# Side-chain changes in an antibody Fv against a Paramecium OTU domain-containing protein

The site on this OTU domain-containing protein from Paramecium is largely helical and mixes acidic and amide side chains with exposed leucine and methionine. A binder must replace the water around the polar groups with suitable partners while also covering the nonpolar ones. All structures and outcomes here are computed, and none has been tested by experiment.

Target: MIDVKGDGNCLFRCVALALQGTQNTHHDFRLMCANIIQENQTLFKDKIHQGMLKQYDPQKDVFQQYVQQVQNGQIMGGLIELQALSLGLNVEFNVEGIGNKLLDIGLSHNPKKQIELCRIKNDKYKDGHYMFKKIHKIKKKK

Starting Fv: VH: EVQLVESGGGLVQPKGSLKLSCAASGFNFRVLSMNWVRQAPGKGLEWVARIRTKDRNYVTYYADSVKDRFTISRDDSQSMLYLQMNNLKTEDTAMYYCVRNSPFYWGQGTSVTVSS VL: DIQMTQSPASLSASVGETVTITCRASGNIGNKLAWFQQKQGKSPQLLVYNAKFLLDGVPSRFSGSGSGTQYSLKINSLQPEDFGSYYCQHYYEEPFTFGGGTKLEIK

Backbone model:
């Protein structure tokens, strides 16, 4: 289990660490994530609503505000962002969390790798925190 | 690993036509928009065209310098990007790059020379 | 259309010096700006995206800054391998225009 900086970028730091061996490229994955959501709106638009925004401007489109807030770091990242990254990177995510449920996240048709994460929620991380567990290749039975 | 491999460049006469191809691998091609960028010999970089995803109805954009002469297209089943270039001019002489914007990745380019 | 004005067009500096390259956008681009380095005979390589985020493997002597319409690339303690051409590009809205480039020569 490898912890990452708890600065609101932890999901993307975990992905950068898993795929590139460093947290330093997390901005690249955040940018990719936002672009995938923007370019594949039919997959994401119904999952995004006003309550997910950190700041709401009623004169602007809710979906476009969400994408912008992911891109500029206001939104920490969660299920929607994992789904977007799964789609663009051809990976599956397994998220171990509170209540011991393993969550399988995969929108890719041909995933090459599986990234195992742990999500914790406690007094320090009231909105949740992701940590990297391991990455491994997916055998071609899927 | 991400790969973008351009092909189809060569020597062509003015007013001629040429079709460039770009083979993509190492990522989910169909869910990302793609671009062509060119560089004339000894000159700077010029964005040429962009095509969006099927989700965005394959909407295309062109630089004014190539509008109505060039057509960008994609074949998602083959992970291929294309640039059809018609009514070519000597100023279209350049190295042509296949480019993914986010995160940025550039192919090695294919050379086009428009000369009599 | 948003135009990018890059300066200087050429720059000559010694190893160990600090240099700054600037790009001005004709309209607000919301930090959607990338910096590329191009060595002679090679395709461009990304250095910085979203104005300030350094790609992994790029030396820490490179830094990007700016907002709105004014952006800069700074290279501290210039090294021999830093010579080449530098370009900015915005990706706020199409057309995704480039700056005119800066040719950096090492004395």

Binder residues are marked HC (heavy chain) or LC (light chain), and unmarked residues belong to the target. Numbering is sequential along each chain. Each trial modifies the best design so far and is compared with it.

## HC phenylalanine 104 to proline

With proline at HC 104 in CDR-H3, predicted affinity rises. The phenylalanine has no consistent target contact, whereas proline grazes Leu31, and nearby HC Ser102 gains a backbone hydrogen bond to Asn35. Proline restricts the backbone, so it may help by shaping the loop. The change is kept.

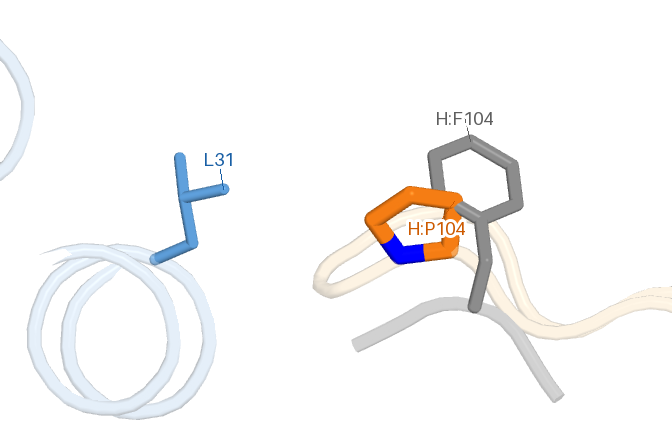
HC phenylalanine 104 to proline beside Leu31, with the old side chain gray, the new one orange and target residues blue. The close-ups each come from a single predicted structure, whose polar contacts are dashed; the description keeps to bonds found in a majority of the models.

## HC threonine 53 to tyrosine and HC aspartate 55 to histidine

Placing tyrosine at HC 53 and histidine at HC 55 is predicted to destabilize the complex greatly. In CDR-H2, HC Thr53 hydrogen-bonds to the Glu39 backbone, and HC Asp55 to the Gln41 and Thr42 backbones and the Thr42 side chain. The variant cannot be placed reliably, so its contacts are unknown. Rings may not fit this close to the target backbone, though either change could be responsible.

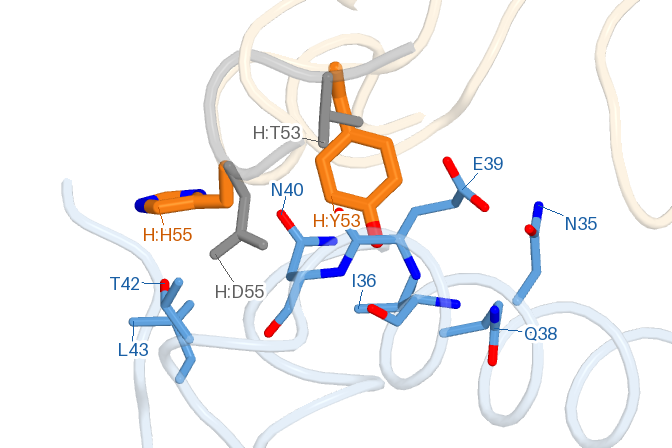
HC threonine 53 to tyrosine and HC aspartate 55 to histidine, overlaid on the earlier pose near Glu39, Asn40 and Thr42.

## LC aspartate 56 to glutamate

Glutamate at LC 56 in CDR-L2 leaves predicted affinity essentially unchanged. Aspartate rests against Asn24 and hydrogen-bonds to His27, while the longer glutamate lies against Asn24 and Thr25 without that bond. This edge of the site appears to accept either acid, and aspartate stays.

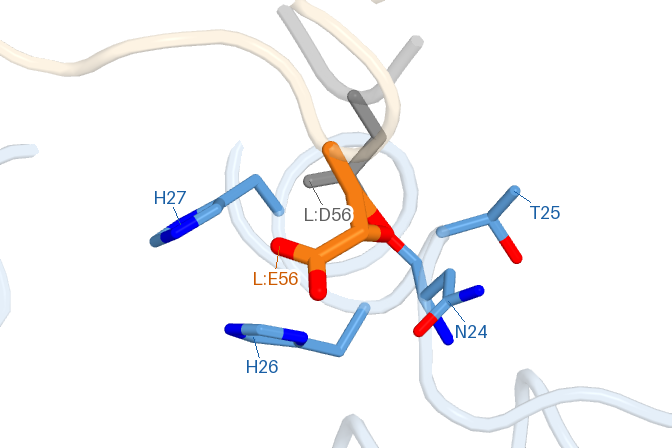
LC aspartate 56 to glutamate near Asn24, Thr25 and His27.

## HC valine 31 to serine and LC asparagine 50 to tyrosine

When HC 31 becomes serine and LC 50 tyrosine, predicted affinity falls. In CDR-H1, serine keeps valine's backbone hydrogen bond to Asn40 and its contact with Leu87. In CDR-L2, asparagine only brushes Gln71 and Asn72, whereas tyrosine hydrogen-bonds to Gln68 and meets Asn72. These contacts do not explain the decline, although polar serine may cover Leu87 less well.

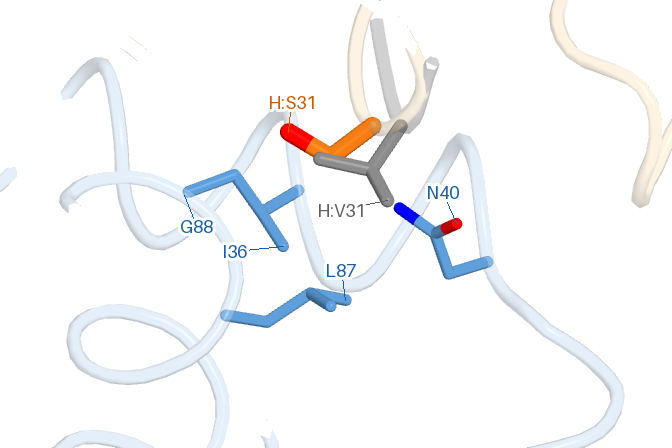
HC valine 31 to serine near Ile36, Asn40 and Leu87.

## HC proline 103 to leucine and LC glycine 30 to asparagine

Leucine at HC 103 with asparagine at LC 30 is predicted to destabilize the complex. The CDR-H3 proline sits against Asp28, Leu31 and Met32, but leucine only skims Leu31 and Asn35. In CDR-L1, glycine grazes Gln68, and asparagine adds only a faint contact with Lys60. The lost packing is a plausible cause, though it is not isolated.

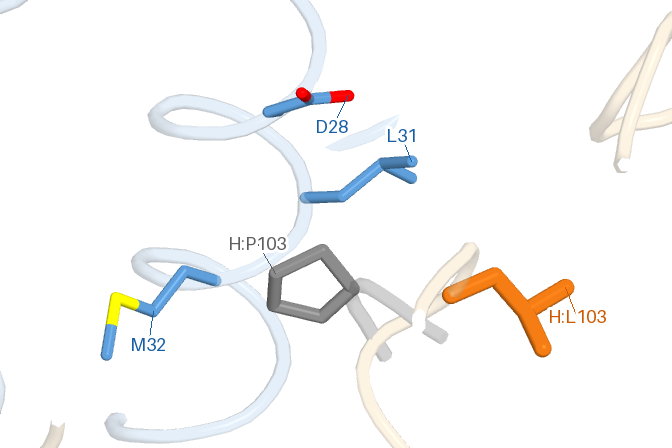
HC proline 103 to leucine near Asp28, Leu31 and Met32.

## HC arginine 50 to methionine and HC proline 103 to valine

With methionine at HC 50 and valine at HC 103, predicted affinity decreases sharply. The CDR-H2 arginine forms a salt bridge with Glu39, whereas methionine has no lasting target contact, and HC Ser33 and HC Arg56 also lose touch with Glu39. Valine retains proline's contacts. Removing positive charge near Glu39 may be costly, but a less rigid CDR-H3 could contribute.

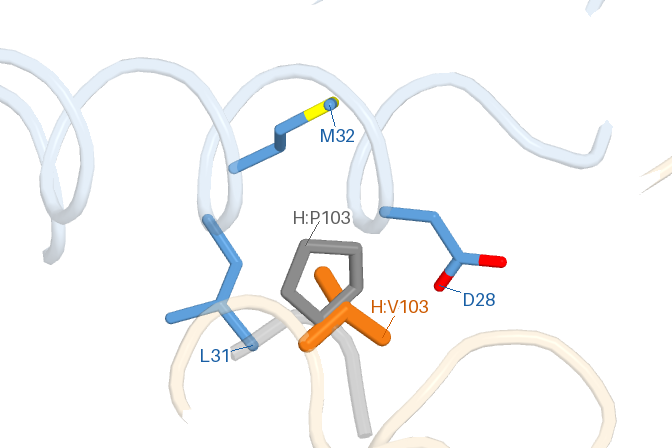
HC proline 103 to valine near Asp28, Leu31 and Met32.

## HC arginine 50 to lysine

Predicted affinity holds about level with lysine at HC 50. Lysine makes no persistent target contact, so this particular salt bridge to Glu39 appears dispensable. Unlike methionine, lysine keeps a positive charge near the carboxylate, which may be enough. Arginine is retained.

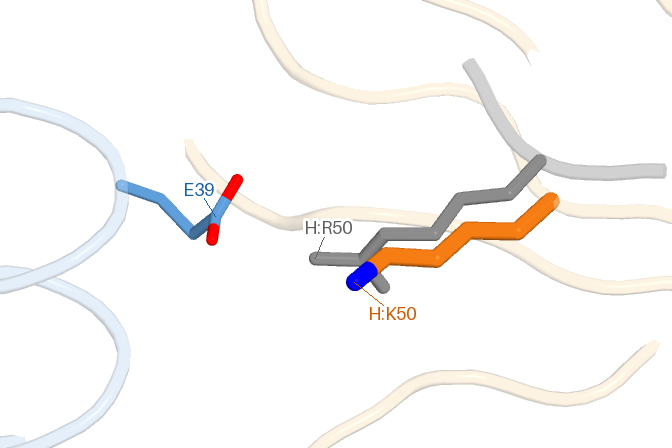
HC arginine 50 to lysine near Glu39.

## HC arginine 52 to lysine

Lysine at HC 52 in CDR-H2 makes predicted affinity fall. Both residues form a salt bridge with Glu39, but with lysine, HC Ser33 loses contact with Glu39, and HC Leu32 and HC Ser102 lose interactions with Asn35. Charge alone seems insufficient here, perhaps because arginine's broad guanidinium group also helps position the neighboring loops.

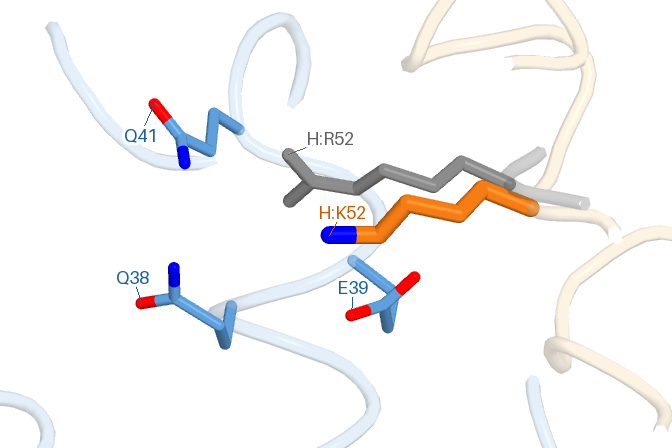
HC arginine 52 to lysine near Gln38, Glu39 and Gln41.

## HC arginine 56 to valine and LC tyrosine 49 to histidine

Predicted affinity decreases with valine at HC 56 and histidine at LC 49. The CDR-H2 arginine lies along Glu39 and Gln41, while valine scarcely reaches Glu39. The framework tyrosine covers His27 and Leu31, and histidine keeps only Leu31. Both shorter side chains give up contact, so either could account for the result.

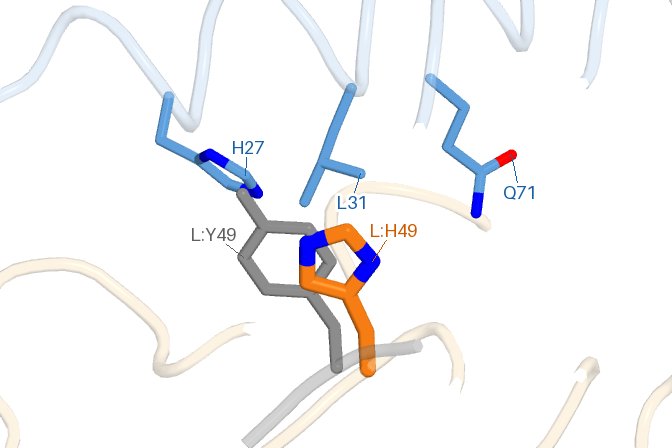
LC tyrosine 49 to histidine near His27, Leu31 and Gln71.

## HC valine 31 to leucine and LC glycine 30 to aspartate

Leucine at HC 31 together with aspartate at LC 30 is predicted to stabilize the complex. Leucine preserves the backbone hydrogen bond to Asn40 and the Leu87 contact, and also packs against Asn40. Aspartate forms a salt bridge with Lys60, which glycine cannot do and asparagine did not. Added packing and charge pairing may both help, despite a lost backbone hydrogen bond between HC Asn28 and Gly88. Both changes are carried forward.

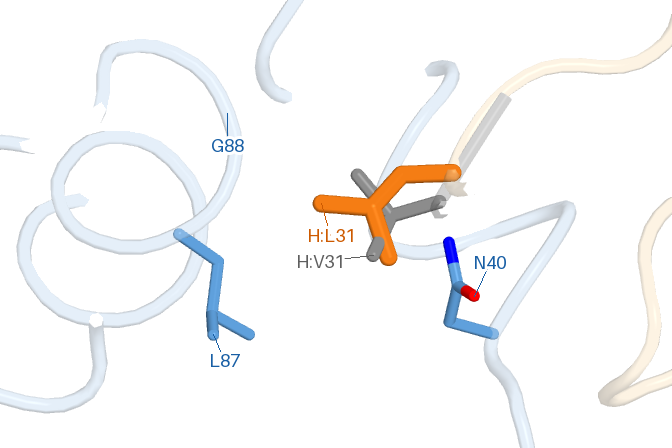
HC valine 31 to leucine near Asn40, Leu87 and Gly88.

## HC serine 102 to asparagine and LC phenylalanine 53 to tyrosine

With asparagine at HC 102 and tyrosine at LC 53, predicted affinity falls. Asparagine keeps serine's interactions with Asn35 and adds contact with Leu31. In CDR-L2, phenylalanine rests on Asn72, which tyrosine hardly touches. Hydrogen bonds also appear elsewhere, so the contacts give no clear reason for the decline.

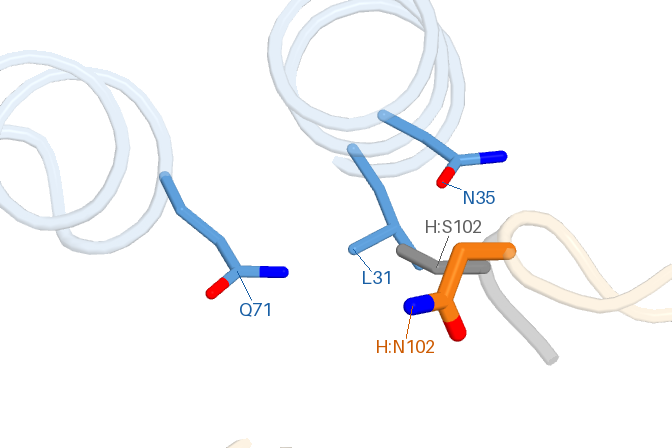
HC serine 102 to asparagine near Leu31, Asn35 and Gln71.

## HC arginine 30 to tyrosine and HC arginine 56 to glutamine

Tyrosine at HC 30 and glutamine at HC 56 together make predicted affinity increase. In CDR-H1, the arginine has no stable contact, and tyrosine just reaches Leu87. Glutamine gives up Glu39 but, unlike valine, stays against Gln41. Meanwhile HC Asn28 gains hydrogen bonds to Asn90 and the Gly88 backbone, and HC Leu31 meets Ile36. The benefit may be indirect, through a better-seated CDR-H1. Both changes are kept.

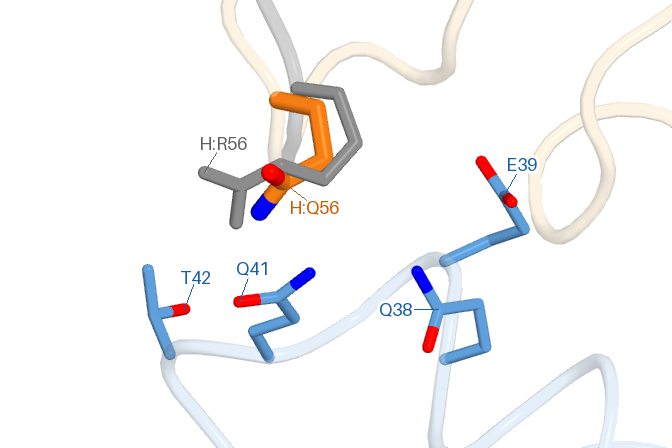
HC arginine 56 to glutamine near Glu39, Gln41 and Thr42.

## HC aspartate 55 to threonine and LC phenylalanine 53 to asparagine

Predicted affinity falls steeply with threonine at HC 55 and asparagine at LC 53. The aspartate hydrogen-bonds to Gln41 and Thr42, and the phenylalanine covers Asn72, but the variant has no dependable pose for comparison. Both trials that replace HC Asp55 end this way, suggesting that its carboxylate anchors CDR-H2, although each includes another change.

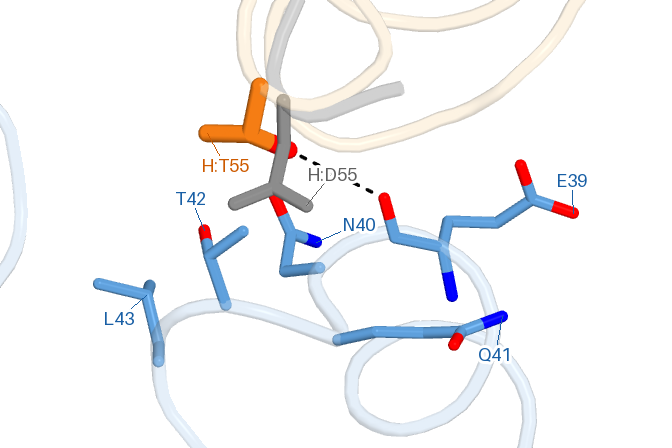
HC aspartate 55 to threonine near Asn40, Gln41 and Thr42.

## HC arginine 50 to tyrosine

Tyrosine at HC 50 is predicted to destabilize the complex strongly. A neutral hydrogen bond to Glu39 replaces the salt bridge, HC Ser33 loses its hydrogen bond to Glu39, and HC Leu32 leaves Ile36. Alongside the lysine and methionine variants, this suggests that positive charge matters here more than direct contact, though the ring's bulk may also interfere.

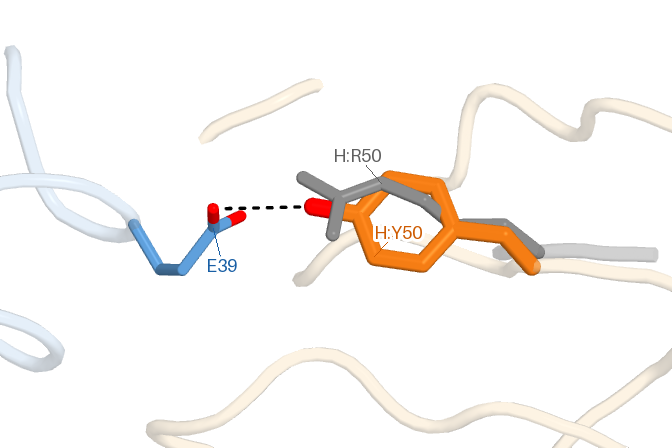
HC arginine 50 to tyrosine near Glu39.

## The resulting design

The best design overall carries HC Tyr30, HC Leu31, HC Gln56, HC Pro104 and LC Asp30. Its modelled interface is confident, and its predicted affinity is far above that of the starting Fv.

Final Fv: VH: EVQLVESGGGLVQPKGSLKLSCAASGFNFYLLSMNWVRQAPGKGLEWVARIRTKDQNYVTYYADSVKDRFTISRDDSQSMLYLQMNNLKTEDTAMYYCVRNSPPYWGQGTSVTVSS VL: DIQMTQSPASLSASVGETVTITCRASGNIDNKLAWFQQKQGKSPQLLVYNAKFLLDGVPSRFSGSGSGTQYSLKINSLQPEDFGSYYCQHYYEEPFTFGGGTKLEIK

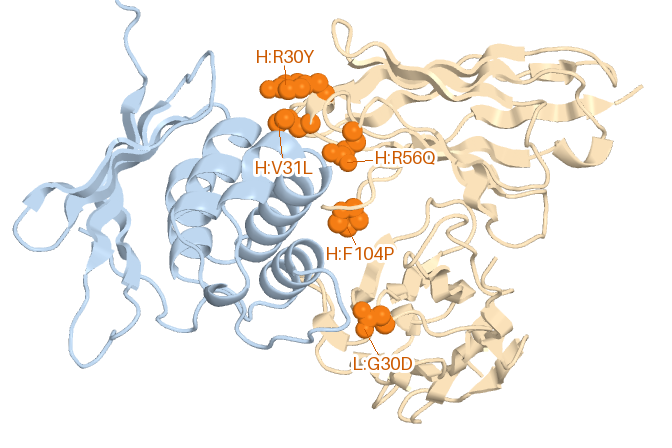
The final complex, with the target pale blue, the binder pale orange and side chains that differ from the start as orange spheres.

## What the predictions favor

The predictions favor positive charge around Glu39, with arginine at HC 52 and arginine or lysine at HC 50. Compact polar residues, HC Thr53 and HC Asp55, suit the backbone from Glu39 to Thr42.

Packing comes from HC Leu31 against Ile36 and Leu87, and from HC Pro103 and LC Tyr49 around the target's Leu31, with proline favored at HC 104. At the margins, HC Asn28 hydrogen-bonds near Gly88, HC Gln56 reaches Gln41, and acidic LC Asp30 pairs with Lys60. Many of these preferences rest on paired changes and remain tentative.

The predictions argue against neutral residues at HC 50, lysine at HC 52, replacing HC Asp55 or HC Pro103, and assuming that added contacts alone improve a design.